# Designing a minibinder against signal peptidase I

An arginine on a strand, with a glutamate close by, marks this site on signal peptidase I from Pseudomonadota. Around these opposite charges, loops present aromatic rings and prolines.

Target sequence: MKPVFGNAADPALSSRGWFVGHFMPGEDNPLRTHDVEMKWFAHAKGETRSEWSPPSPVRTLNILVRGRFVLLFPDEEVLLQHEGDYVFFGPDIAHSYRCEEDSVIMTVRWPSGPR

Starting 94-residue minibinder: GREKRIKAVEEQIKALEEAIKKVDESDKVLKHILKGMKEVLEEFLKVAKEGKDLKESRKEAAWQLYSYAEKVDTTNPKYKPLKGLFKKVQKAVS

A model of the two together, with the target as the first chain:
Amino acid sequence: MKPVFGNAADPALSSRGWFVGHFMPGEDNPLRTHDVEMKWFAHAKGETRSEWSPPSPVRTLNILVRGRFVLLFPDEEVLLQHEGDYVFFGPDIAHSYRCEEDSVIMTVRWPSGPR
Amino acid sequence: GREKRIKAVEEQIKALEEAIKKVDESDKVLKHILKGMKEVLEEFLKVAKEGKDLKESRKEAAWQLYSYAEKVDTTNPKYKPLKGLFKKVQKAVS
């Protein structure tokens, strides 16, 4: 199998920065998998998420590429502010976020989706 | 009750079918997402019609629908009309 390559920030790759996971189209697409899903996403300063994500069976790793980004949990907050800062969470914990400066976050979750 | 939930789920399966027909053929990711959401509802409906306890099935379906919905940027005017559909689909199993 030949290497698959590209740019995770390419808007033509996927909607909202998701580029690996069960939702990728194509039967022969090696980026379509249930093992893991990955997102690369630029968040603008001031972005918040009003709806908290529900508890889930997946594990999540958020890694800061750059910026200042706060993960919100029911009982605590975690600030990501240096390149490479990360937070791992789940399963079964609700979360949200607040973006304090223009930020880029790499998200890895496993497993990916139904099936 | 259960019958009301079954009807709500059946309504949203039909709504997803209509939405799938309207998806631009070139938008393969969106088409795949909508089909996946329909499949989640179809599996949930099967369990509900079997009379089984729905507590875990509702939790699983809610997560899967949320996961699919978050892959679509409904702030984009092209996809903004789907926001209402996604809310109704998620509510049907909650």

No experimental measurements enter here; all structures and binding effects are computational predictions.

The binder's second helix rests against target Phe23 and Pro25, while its third runs past the charged pair, Arg109 and Glu37. Each candidate is made from, and compared with, the best design so far, called the parent.

## H32F+Q64K

These two substitutions are expected to reduce affinity sharply. In the parent, binder His32 hydrogen-bonds to the backbone of target His22 and leans on Phe23, while binder Gln64 meets target Gly113 and Pro114. The candidate has no reliable bound arrangement, and this result alone cannot apportion blame.

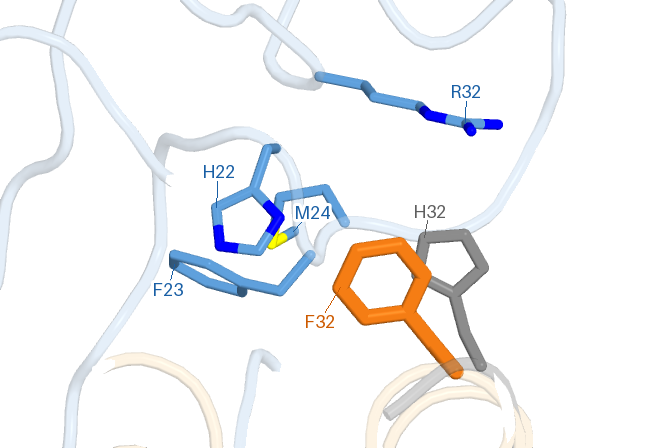
H32F laid onto the parent's pose, with the old side chain gray, the new one orange, and target His22, Phe23, Met24 and Arg32 blue. The close-ups each come from a single predicted structure, whose polar contacts are dashed; the text counts only contacts that most of the models share.

## E39A+K71F

Computed binding goes down with this pair, and the binder's placement becomes uncertain. Binder Glu39 has no lasting target contact. Binder Lys71, however, forms a salt bridge with target Glu37, lies against Trp18 and Phe23, and makes a backbone hydrogen bond with Ser15. Phenylalanine cannot supply the charge, making K71F the likelier cause.

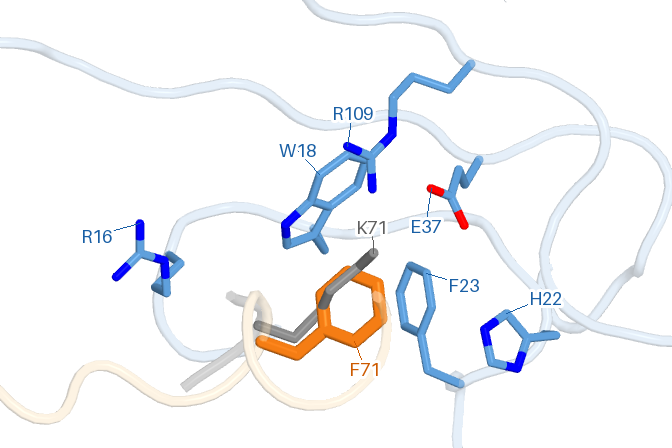
K71F beside target Trp18, Phe23, Glu37 and Arg109.

## Q64K

Alone, Q64K is predicted to be harmless. The lysine keeps glutamine's contact with target Pro114, though not with Gly113. This points to H32F as the main problem in the first candidate.

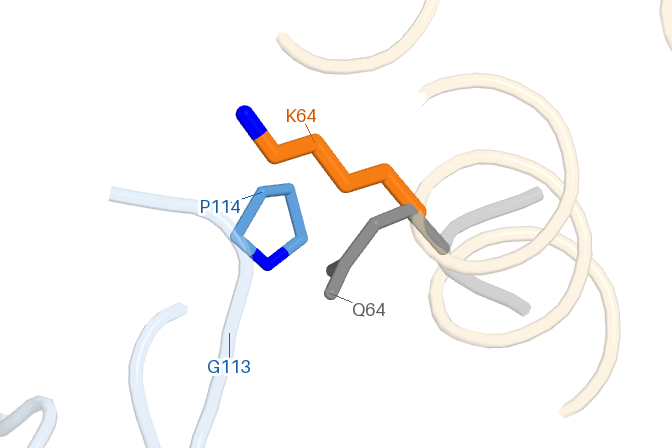
Q64K beside target Gly113 and Pro114.

## W63Y

W63Y leaves computed binding about level. Binder Trp63 covers target Ser56, Pro57, Val58 and Arg109. Tyrosine retains all but the arginine, so a smaller ring apparently suffices.

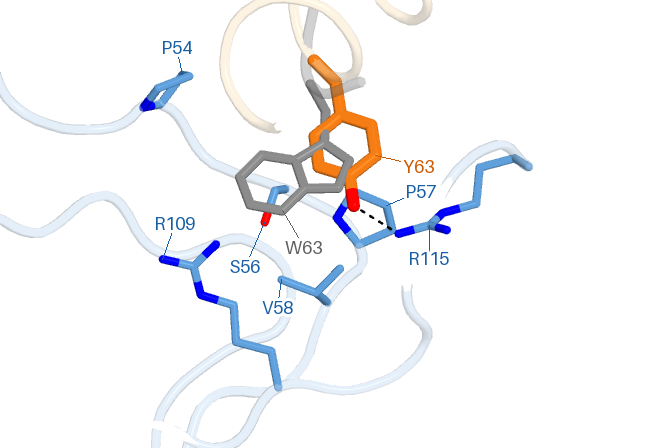
W63Y with target Ser56, Pro57, Val58 and Arg109.

## Y66H

Histidine at binder position 66 is computed to be neutral. It gives up tyrosine's hydrogen bond to target Arg49 but still rests on Pro54, suggesting that the bond is dispensable. The starting design remains the parent.

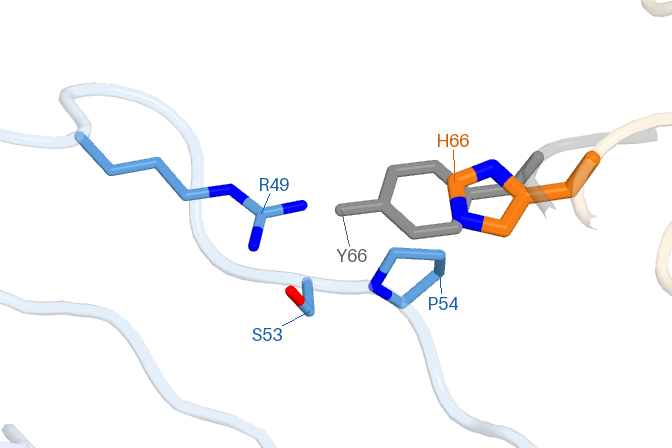
Y66H near target Arg49, Ser53 and Pro54.

## V29L

V29L is expected to enhance affinity. On the binder's second helix, valine touches only target Pro25, whereas leucine also reaches Ser14 and Phe23. The longer hydrophobic side chain probably fills the space between them better. V29L is carried forward.

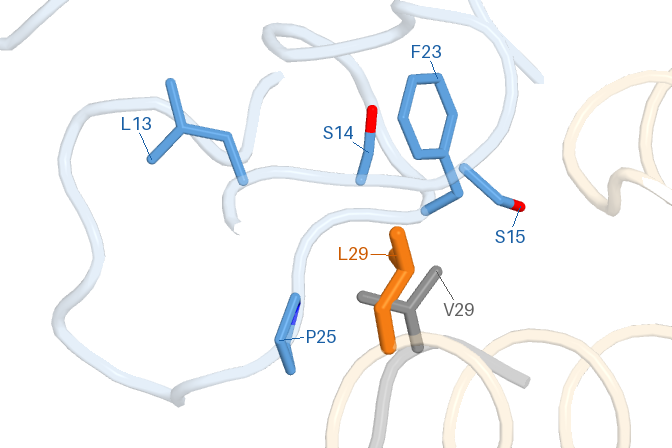
V29L among target Ser14, Phe23 and Pro25.

## W63E+D73E

Together, these glutamates are computed to be unfavorable. Binder Glu63 holds none of tryptophan's contacts. In a binder loop, residue 73 leaves target Ser15 and Arg16 for a salt bridge with target Lys39 and contact with Phe41. The whole binder shifts, so the cost is hard to assign to either substitution.

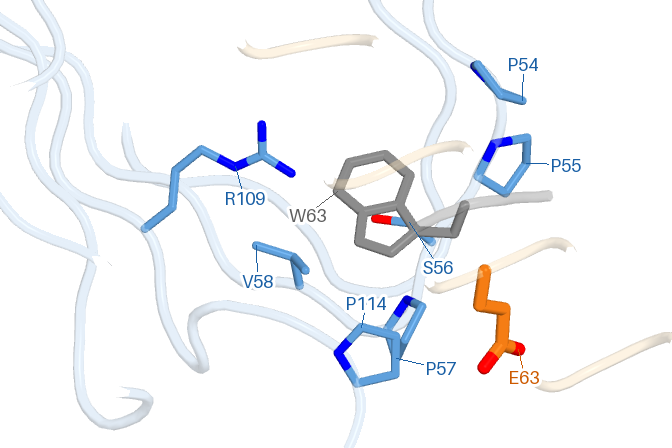
W63E facing target Ser56, Pro57, Val58 and Arg109.

## Y66Q

Y66Q is predicted to be harmful. Tyrosine's contacts with target Arg49, Ser53 and Pro54 disappear, and binder Trp63 trades target Ser56 and Arg109 for Gly113 and Pro114. Since histidine is tolerated at position 66, a ring against the proline seems to matter more than the hydrogen bond.

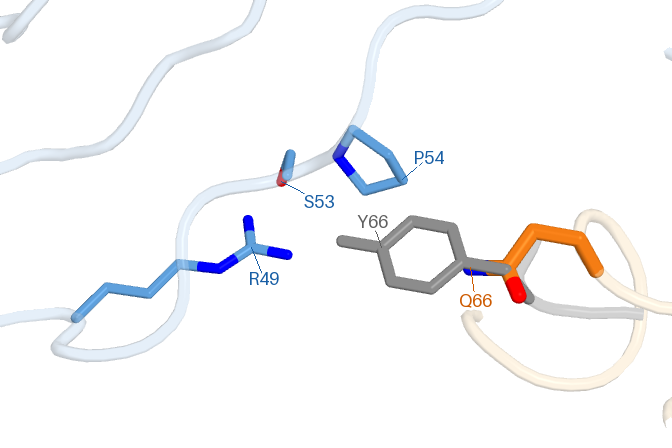
Y66Q near target Arg49, Ser53 and Pro54.

## K71H

With K71H, computed binding goes down steeply, and no dependable pose emerges. Histidine is shorter than lysine and mostly uncharged. It probably cannot both span target Trp18 and Phe23 and pair with Glu37, as lysine does with its hydrocarbon stem and charged tip.

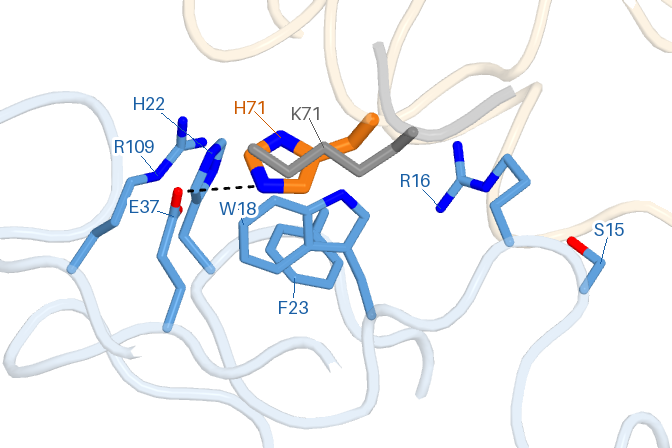
K71H among target Trp18, Phe23, Glu37 and Arg109.

## D73E

By itself, D73E is expected to reduce affinity. Glutamate gains a salt bridge with target Arg16 but loses aspartate's backbone hydrogen bond with Ser15, and binder Trp63 parts from target Arg109. A new charge pair apparently need not repay the disturbance around it. D73E could also account for the W63E+D73E result.

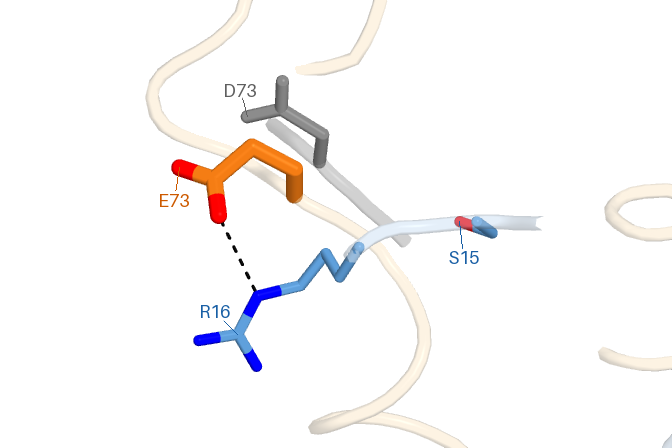
D73E beside target Ser15 and Arg16.

## W63Q+Q64E

Predicted affinity hardly changes with this pair. Binder Gln63 only grazes target Pro55 and Pro57, while binder Glu64 keeps target Pro114 and adds a salt bridge with Arg115. Either that bridge offsets the lost packing, or tryptophan contributes less than its size suggests. Neither substitution is retained.

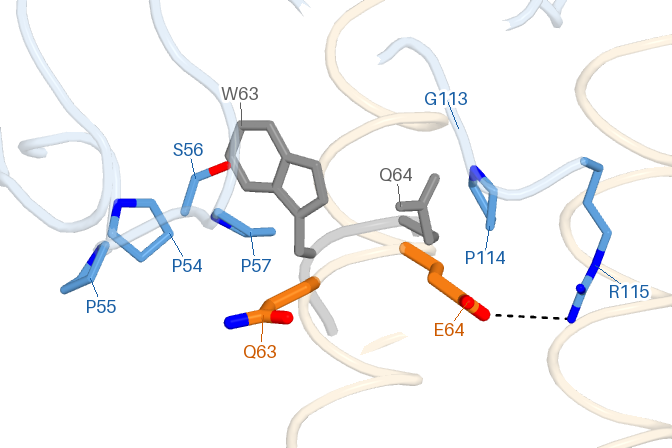
W63Q+Q64E with target Pro55, Pro57, Pro114 and Arg115.

## K59N+K71F

This combination is computed to be strongly unfavorable, and the candidate cannot be placed with confidence. Binder Lys59 has no persistent target partner in the parent, so suspicion again falls on losing binder Lys71 and its bridge to target Glu37.

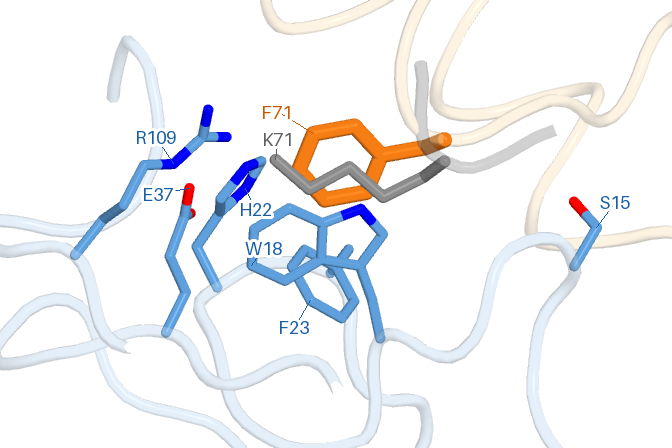
K71F with target Ser15, Trp18, Phe23 and Glu37.

## H32M+E56K

Computed binding goes up with H32M+E56K. Like histidine, binder Met32 lies against target Phe23 and Pro25, where its flexible, nonpolar chain may fit better. Binder Lys56 makes no stable target contact, but nearby binder Lys59 gains a salt bridge with target Asp92. Either substitution could be responsible, and both join the parent.

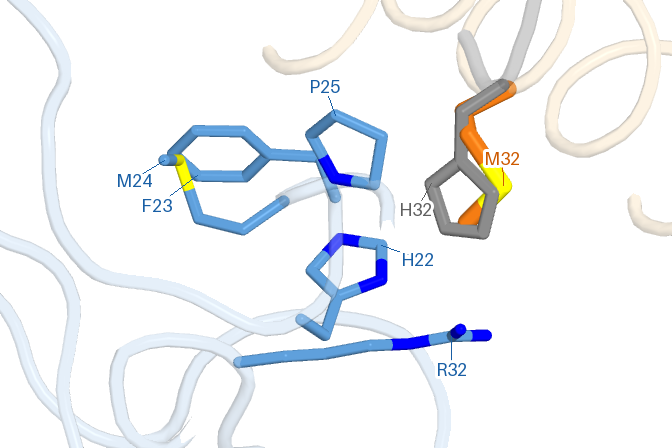
H32M against target Phe23, Met24 and Pro25.

## M32F+M37I

These second-helix substitutions are predicted to be very harmful. Binder Phe32 keeps target Phe23 but exchanges Pro25 for His22, and binder residue 37 has no steady partner on the target before or after. Both candidates carrying Phe32 fare badly, hinting that its bulky ring fits poorly, although M37I may also disturb the helix.

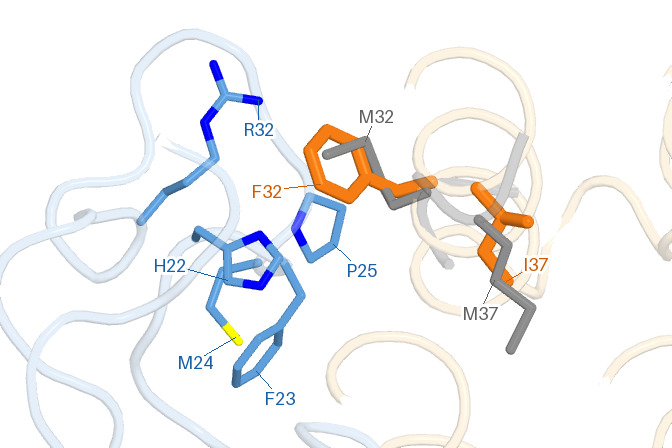
M32F+M37I with target His22, Phe23 and Pro25.

## L29G+S67D

This pair is expected to reduce affinity. Glycine abandons leucine's contacts with target Ser14, Ser15 and Phe23, merely brushing Pro25. Binder Asp67 replaces serine's hydrogen bond to target Arg109 with a salt bridge, but it sits near the like-charged target Glu37, and binder Glu70 switches from target Arg109 to Arg16. Lost packing and repulsion are both plausible causes.

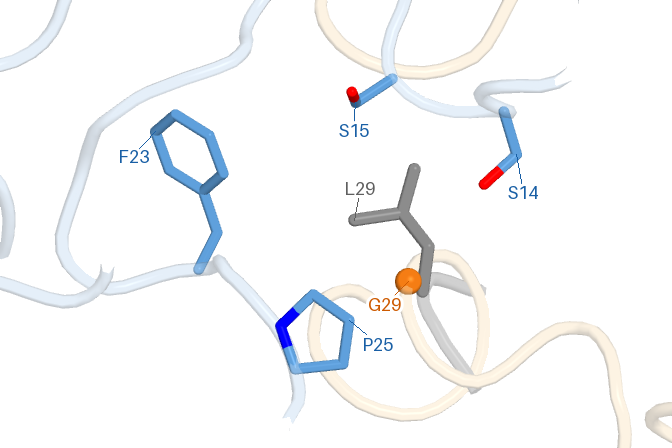
L29G near target Ser14, Ser15, Phe23 and Pro25.

## L65G

L65G is predicted to be helpful and is kept. Neither residue at this third-helix position steadily touches the target. Elsewhere, binder Leu29 regains target Pro25, binder Lys71 recovers its backbone hydrogen bond with target Ser15, and binder Glu70 no longer crowds target Glu37. The helix may settle differently, but glycine usually destabilizes helices, and no direct contact explains the gain.

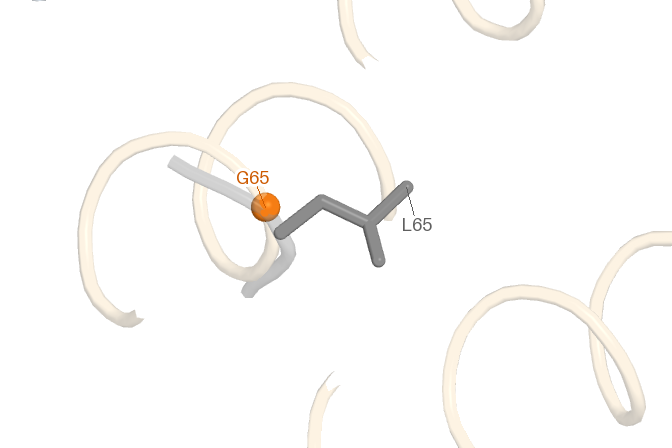
L65G, with no target residue close enough to draw.

## The resulting design and what the target wants

The best design carries V29L+H32M+E56K+L65G. It is computed to be far more favorable than the start, with a confidently predicted interface.

Final sequence: GREKRIKAVEEQIKALEEAIKKVDESDKLLKMILKGMKEVLEEFLKVAKEGKDLKKSRKEAAWQGYSYAEKVDTTNPKYKPLKGLFKKVQKAVS

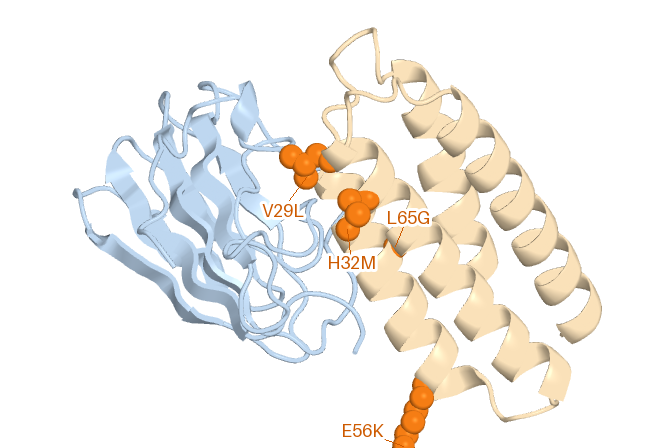
The final complex, with the target pale blue, the binder pale orange and side chains that differ from the start as orange spheres.

On the binder's third helix, the predictions favor Lys71, which crosses target Trp18 and Phe23 and pairs with Glu37. They also favor a ring at binder position 66, tyrosine or histidine, against target Pro54. Binder Ser67 and Glu70 engage target Arg109, though neither is tested alone, and binder positions 63 and 64 accept more variety.

On the second helix, the predictions favor flexible hydrophobic side chains with enough reach: binder Leu29 and Met32, against the target loop from Phe23 to Pro25. In the binder's loop, the short Asp73 suits target Arg16 better than glutamate does.

The predictions argue against histidine or phenylalanine at binder position 71 and glutamine at 66. On the weaker evidence of paired substitutions, they also discourage phenylalanine at 32, glycine at 29 and an added negative charge at 67.